# Tuning a nanobody against holo-[acyl-carrier-protein] synthase

The target is bacterial holo-[acyl-carrier-protein] synthase: MITGIGVDIIQLRRIKNAIERWQERFISRVYTQGEINYCRRQKMEFIHFAARFAAKEATMKALGRRVGWENIEIINDERGKPSIKLSDGVRGVAMEQQAEKIFLSLSHDGAYAIAQVVTTK

The starting nanobody, numbered sequentially along its chain: EVQLVESGGGLVQPGGSLRLSCAASDYTLSNAVVGWYRQAPGKGREFVAAITSSGRTYYADSVKGRFTISRDNSKNTVYLQMNSLRAEDTAVYYCAAALRSETLQLYWGQGTQVTVSS

The two are predicted to dock like this:
Amino acid sequence: MITGIGVDIIQLRRIKNAIERWQERFISRVYTQGEINYCRRQKMEFIHFAARFAAKEATMKALGRRVGWENIEIINDERGKPSIKLSDGVRGVAMEQQAEKIFLSLSHDGAYAIAQVVTTK
Amino acid sequence: EVQLVESGGGLVQPGGSLRLSCAASDYTLSNAVVGWYRQAPGKGREFVAAITSSGRTYYADSVKGRFTISRDNSKNTVYLQMNSLRAEDTAVYYCAAALRSETLQLYWGQGTQVTVSS
Repeated sequence: MITGIGVDIIQLRRIKNAIERWQERFISRVYTQGEINYCRRQKMEFIHFAARFAAKEATMKALGRRVGWENIEIINDERGKPSIKLSDGVRGVAMEQQAEKIFLSLSHDGAYAIAQVVTTK
Repeated sequence: EVQLVESGGGLVQPGGSLRLSCAASDYTLSNAVVGWYRQAPGKGREFVAAITSSGRTYYADSVKGRFTISRDNSKNTVYLQMNSLRAEDTAVYYCAAALRSETLQLYWGQGTQVTVSS
């Protein structure tokens, strides 16, 4: 049973401009160190930063709650498959909603990145 | 294999109190988010309360002010203090734990009966 759905789309340019304008202040506020390390190893780093930003927004929408950005971490397995790691407090919110599973899909095309999050029982 | 065991259920008169316990063997709960759910006959399972590893608490509106969730990490145990019990609180109470940050997977106990009868 689906308990929540969230989607977010973001322009890559918006993320690129925020990083260029605010540098480490933006990056450290939004992303975990693990995410920063992963994104900077990629050939097209701004795509990966934008996708993670969209994933965090989509997660908050699926849960219906605003939480701190670093409380939602996107991680990748050895094959590059993304998934979501949640902080202690966000897991508490999920438990309150009886969300037992969380699923993430990421895509990008041209100037945009999109993320969709579904939570289920 | 994670095993959660609830205890402390029983029969109580309206207005009375009970304290439920949830203990784990084979796993340390100190980093887990642990909660209580309940299910009355013929009803769906509903959220009651949760406590995070840092001590933040969440309560269903129907139990706020009457129930208190707490943890004692030295005993690897989470408690639900239930005060001012009502007939509507009659249910099987289940302990559930979210053990890992990479998944929301809940691990469930077998439940303990709470009966509030006038």

All structures and outcomes here are computed predictions, with no experiment behind them.

## A97F

The binder's A97, in CDR3, only grazes target M95. Is the A97F variant predicted to be the better binder?

No, it is predicted to be worse, and the starting design remains the current lead. The variant cannot be placed reliably on the target, so any explanation is tentative, but the ring may be too bulky.

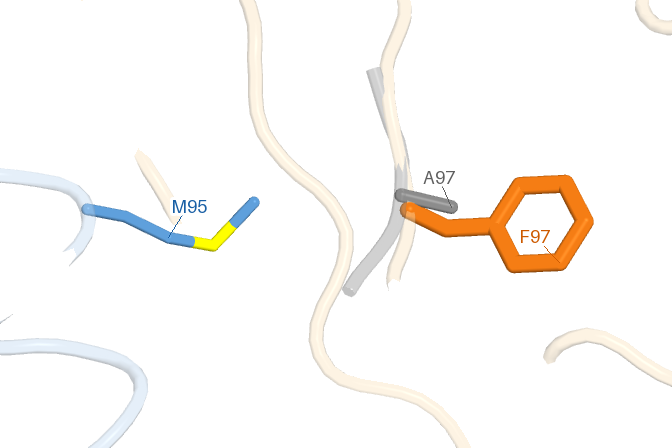
A97F near target M95, with the old side chain gray, the new one orange and target residues blue. Dashes in these pictures mark polar contacts in a single prediction; the description keeps to bonds found in a majority of the models.

## A97I

Isoleucine is a smaller hydrophobic replacement for the same alanine beside target M95. Does A97I raise predicted affinity?

No, it lowers it, and again no trustworthy binding pose emerges. Both larger residues fare worse, suggesting that this spot at the base of CDR3 has little spare room.

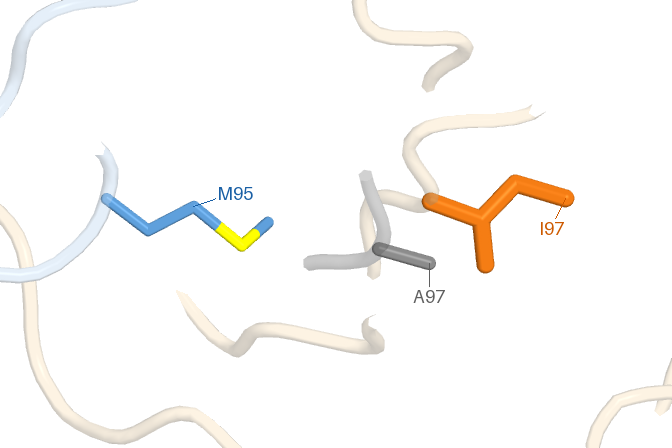
A97I near target M95.

## L99P

The binder's L99, also in CDR3, makes no lasting contact with the target. What is the predicted effect of proline here?

It is strongly favourable, and L99P becomes the current lead. The proline merely brushes target R91, while binder F47 takes over from Y37 against target Q98. These contacts hardly explain so large a gain. Proline restricts the backbone, so it may hold the loop in a shape suited to binding.

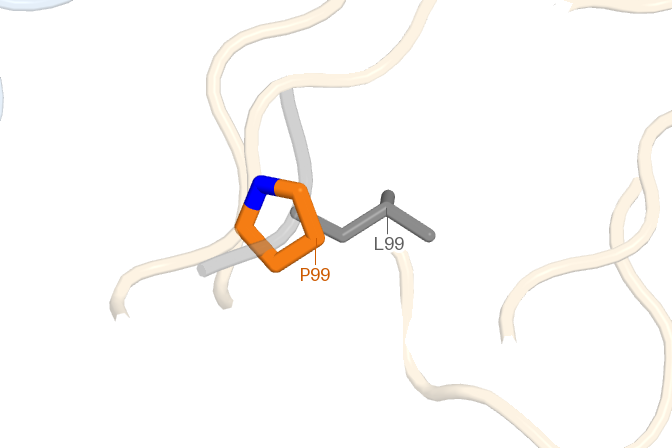
L99P, with no target residue near enough to be drawn.

## A98S

In CDR3, A98 lies against target M95 and hydrogen-bonds through its backbone to target R91. Is serine expected to weaken or strengthen the grip?

It weakens the predicted grip, so alanine stays. Serine hydrogen-bonds to R91, but neither it nor binder Y37 now rests against M95, and binder S54 loses a bond to target D88. Those losses may outweigh the new polar contacts along the loop.

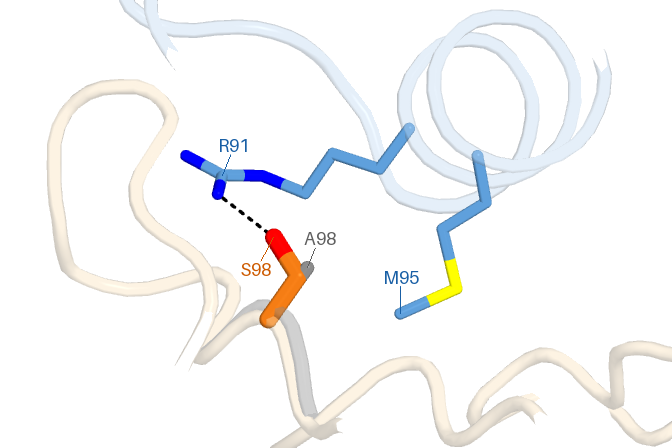
A98S with target R91 and M95.

## L104F

The CDR3 residue L104 nestles among target R91, A94, A99, E100, K101 and I102. What does phenylalanine do to predicted binding?

Very little, and the current lead keeps leucine. The ring retains those neighbours and also reaches target L86. The pocket seems to accept a larger hydrophobic group without rewarding it.

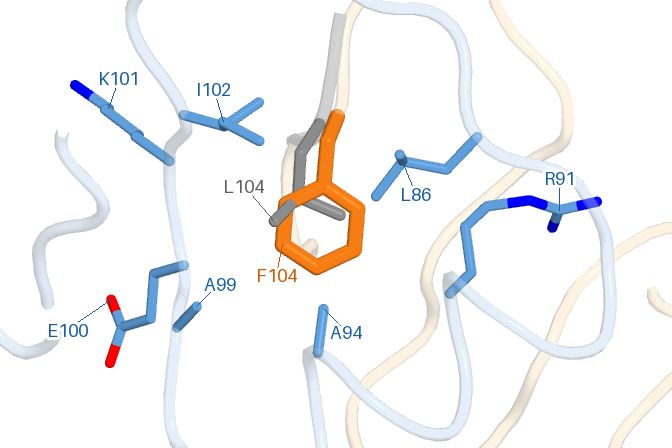
L104F among target L86, R91, A94 and A99 to I102.

## E102W

The binder's E102, in CDR3, rests against target I75 and hydrogen-bonds through its backbone to target S83. Suppose tryptophan is swapped in: would that be a predicted upgrade?

No, it is a steep downgrade. Tryptophan still meets I75, but the bond to S83 disappears. Its bulk may push the loop out of line with the target's strand.

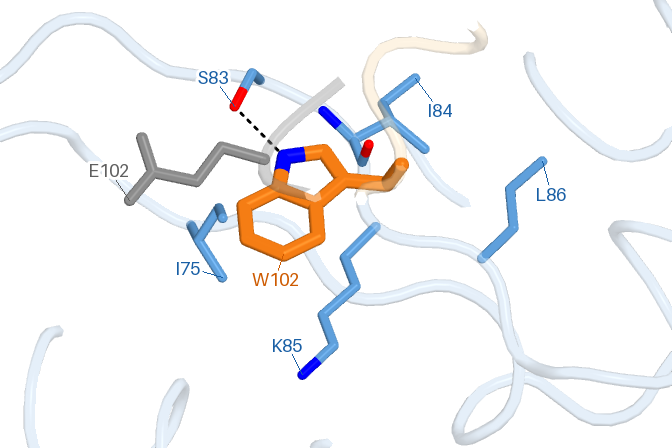
E102W with target I75 and S83 to L86, the old binder overlaid on the new pose.

## S53A

In CDR2, S53 hydrogen-bonds to target D88 through both backbone and side chain. Is S53A predicted to bind better?

No, it is comparable, and serine is kept. Alanine lacks the hydroxyl but preserves the backbone bond. The hydroxyl appears dispensable, perhaps because binder T52 and S54 also bond to D88.

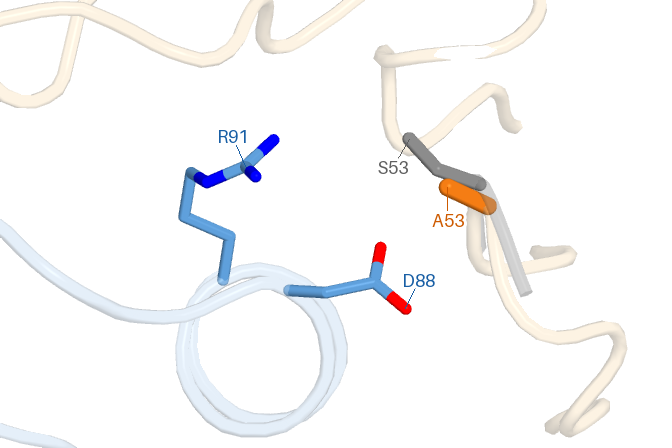
S53A with target D88 and R91.

## L106R

Late in CDR3, L106 lies against target E100. Does a positively charged arginine enhance predicted affinity?

No, it sharply diminishes it. Arginine touches target M95 and E100 and hydrogen-bonds to the backbone of target A99, but forms no salt bridge with E100. Binder F47 also loses target Q98. A likely cost is crowding a charge into a space that suits leucine.

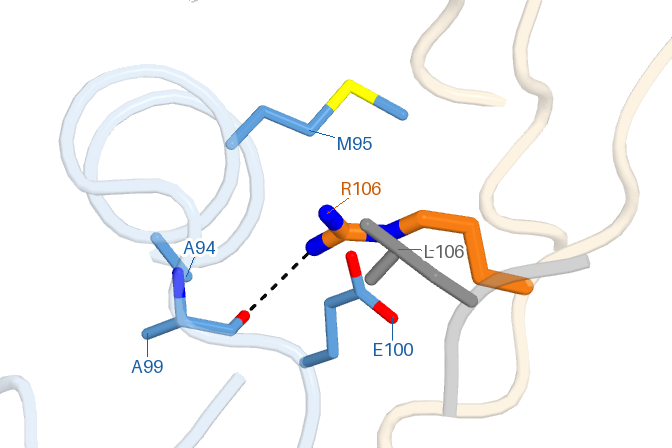
L106R with target A94, M95, A99 and E100.

## T103S

The binder's T103, in CDR3, lightly touches target I84 and I102. How does trimming it to serine affect modelled binding?

The swap is strongly unfavourable. Serine leaves both isoleucines and only skims target R91. Such faint contacts explain little, though threonine's branched side chain may help set the loop's shape.

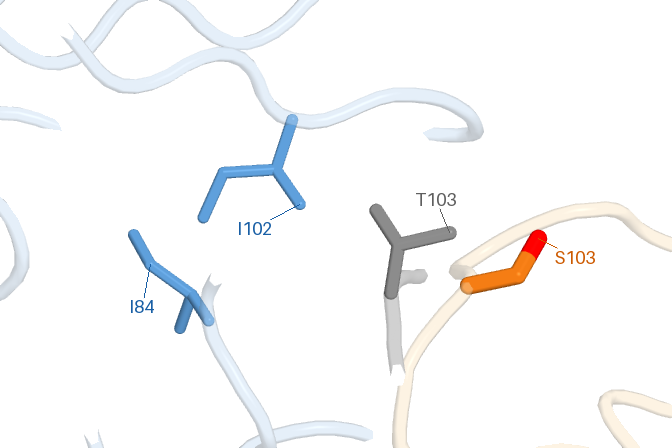
T103S with target I84 and I102.

## S53G

Glycine removes the whole side chain of binder S53, the hydrogen-bonding partner of target D88. Should the modelled grip tighten or loosen?

It loosens greatly. Glycine remains in faint contact with D88, but even the backbone bond is gone. Since alanine preserves that bond, glycine's flexibility probably lets the CDR2 turn slip.

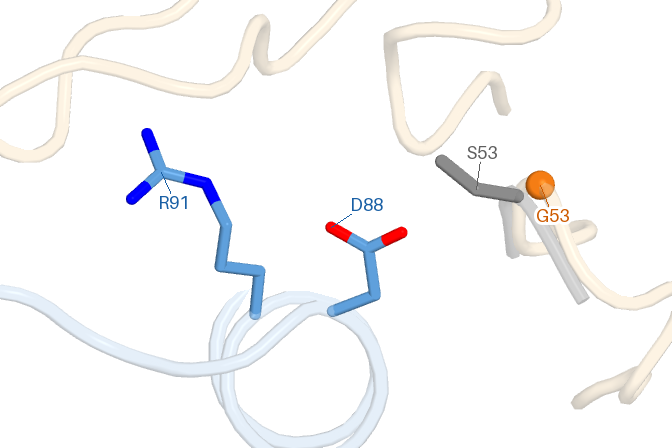
S53G with target D88 and R91.

## L104G

This step removes the binder leucine tucked between target R91, A94 and A99 to I102. What happens to predicted binding?

It is severely impaired. Glycine only grazes target R91 and E100, and the neighbouring loop residues rearrange. Leucine and phenylalanine both fill this pocket, so leaving it empty probably removes a hydrophobic anchor.

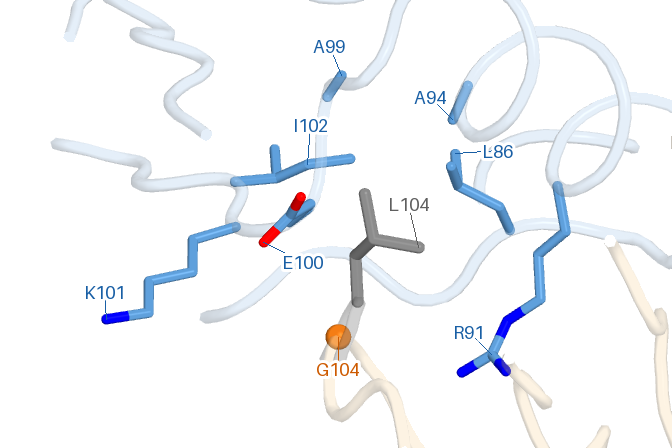
L104G among target L86, R91, A94 and A99 to I102.

## S53R

Suppose binder S53, bonded to the acidic target D88, becomes arginine. Is an upgrade predicted?

No, the prediction is a major downgrade, and no dependable pose is found. The cause is therefore uncertain, but arginine may be too long for this turn, and its charge could be repelled by nearby target R91.

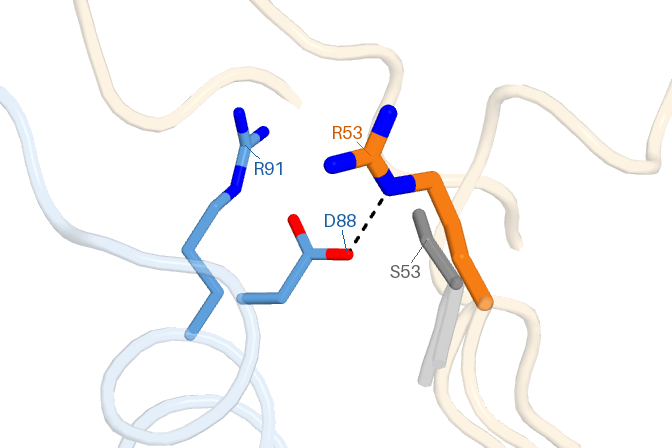
S53R with target D88 and R91.

## T103P

Proline now replaces binder T103, which brushes target I84 and I102. Is this variant predicted to be the better binder?

No, it is far worse. Proline grazes target I84 and R91. The loop's backbone bonds to R91 are reshuffled, binder E102 leaves target I75, and binder L104 loses target A99. The ring may force an unsuitable bend just before the anchoring leucine.

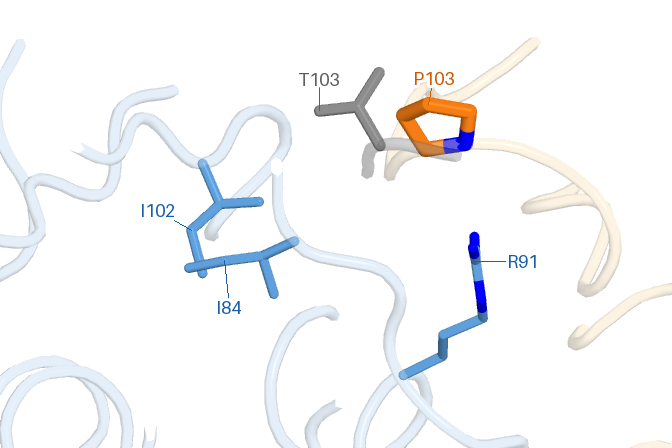
T103P with target I84, R91 and I102.

## R100L

The binder's R100, in CDR3, lies against target K85, bringing like charges together. Does leucine improve predicted affinity?

Yes, it does, and the current lead now carries both L99P and R100L. Leucine settles against target D88. The backbones of binder P99 and E102 gain bonds to target R91, while A98 gives up its own and E102 leaves target I75. Relief of charge repulsion is a plausible cause, perhaps helped by the resettled loop.

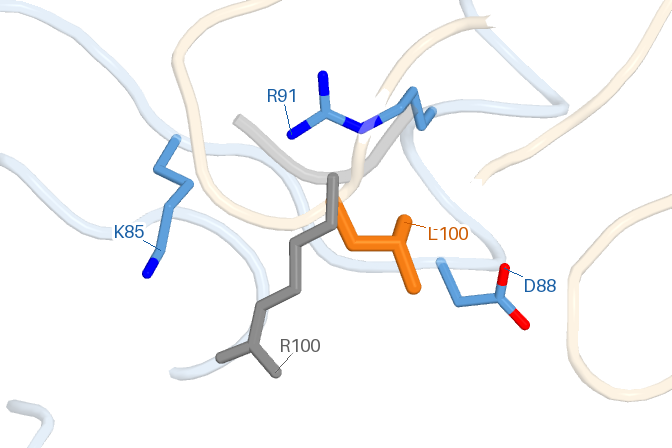
R100L with target K85, D88 and R91.

## L104F with L100 in place

In the current lead, L104 contacts target R91 and A99 to I102. What is phenylalanine's predicted effect in this setting?

It is unfavourable, and leucine stays. F104 additionally reaches target L86, A94 and M95 and forms a backbone bond with target I84. However, binder T103 loses its bond to I84, and binder A98 and F47 lose target R91 and Q98 respectively. The ring seems to fit at its neighbours' expense in this loop arrangement.

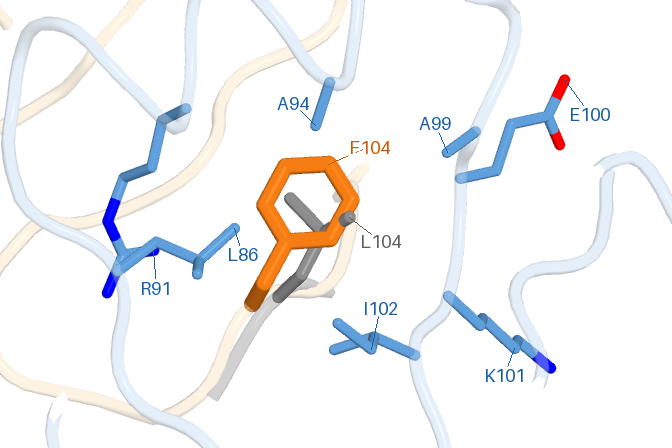
L104F among target L86, R91, A94 and A99 to I102.

## T103P with L100 in place

Binder T103 now hydrogen-bonds to the backbone of target I84 and, through its own backbone, to target R91. Is proline expected to strengthen or weaken the grip?

It weakens the predicted grip. Proline leans on target I75 and makes neither bond. It has no hydroxyl or backbone NH to offer, and may again distort the loop.

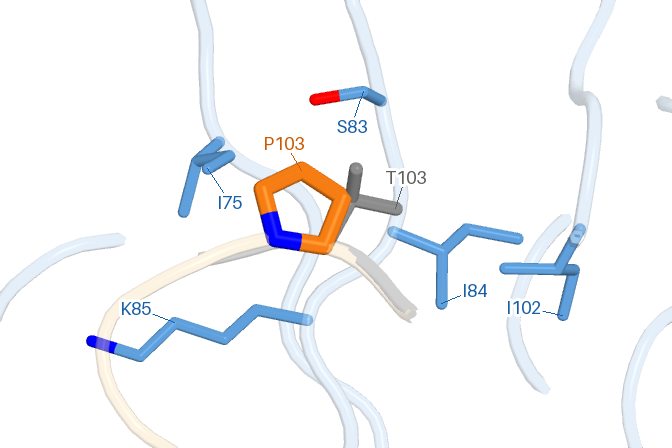
T103P with target I75, S83 to K85 and I102.

## A98S with L100 in place

Binder A98 now rests against target R91. Does serine change predicted binding?

Not appreciably, so the current lead stands. Serine hydrogen-bonds to R91, while binder L104 trades R91 for target L86 and A94. Unlike in the earlier step, alanine has no firm contact with target M95 to lose, which may explain the milder result.

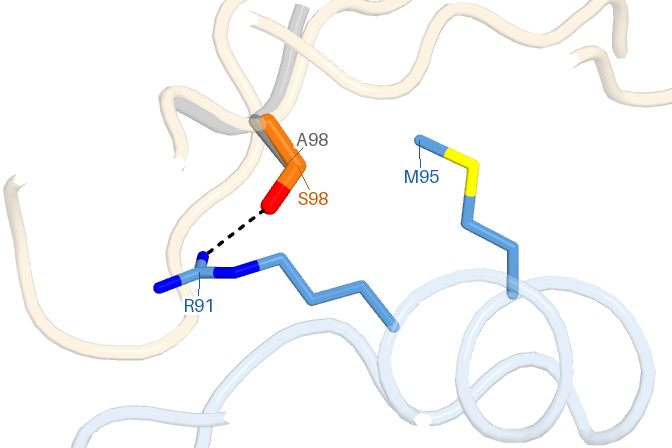
A98S with target R91 and M95.

## V33N

In CDR1, V33 sits against target D88, R91 and M95. Would a polar asparagine be a predicted upgrade?

No, it is a large downgrade. Asparagine retains only M95. In the binder's framework, R45 loses its salt bridge to target E100 and F47 loses target Q98. Valine's compact, nonpolar shape probably seats the whole nanobody against the helix.

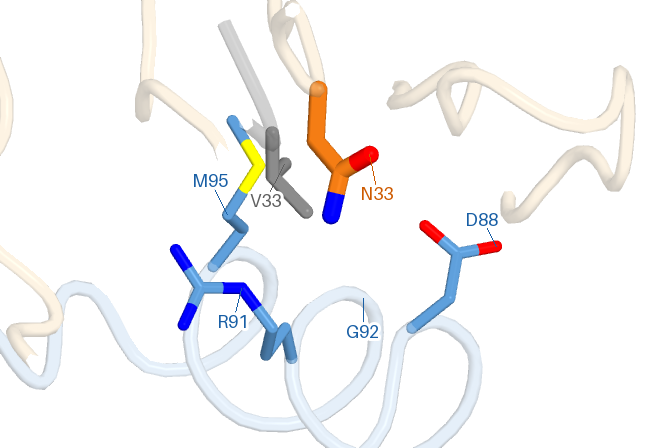
V33N with target D88, R91, G92 and M95.

## What this target wants from a binder

The best design carries L99P and R100L and is predicted to bind far better than the start, with a confidently modelled interface: EVQLVESGGGLVQPGGSLRLSCAASDYTLSNAVVGWYRQAPGKGREFVAAITSSGRTYYADSVKGRFTISRDNSKNTVYLQMNSLRAEDTAVYYCAAAPLSETLQLYWGQGTQVTVSS

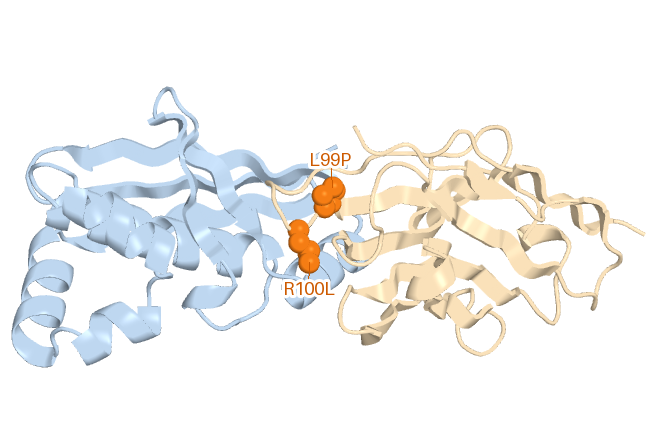
The final complex, with the target pale blue, the binder pale orange and the changed side chains as orange spheres.

The predictions favour a binder that covers the target's helix from D88 to E96 and reaches the strands beside it. Binder T52, S53 and S54 surround target D88 with hydrogen bonds. Position 53 does best with serine or alanine, while position 33 prefers valine to asparagine. Binder F47 and Y58 lie along the helix and R45 pairs with target E100, though these binder positions are untested.

In CDR3, the predictions favour alanine at 97, a small residue at 98, proline at 99 and an uncharged leucine at 100, in a loop whose backbone bonds to target R91. They also favour keeping glutamate at 102, threonine at 103 to bond with target I84, leucine at 104 to fill the pocket, and leucine at 106 against target E100.

The changes they disfavour are added bulk at binder positions 97 and 102, glycine at 53 or 104, serine or proline at 103, and arginine at 53, 100 or 106. Extra contacts alone do not promise better predicted binding, especially when they displace those already holding the loop.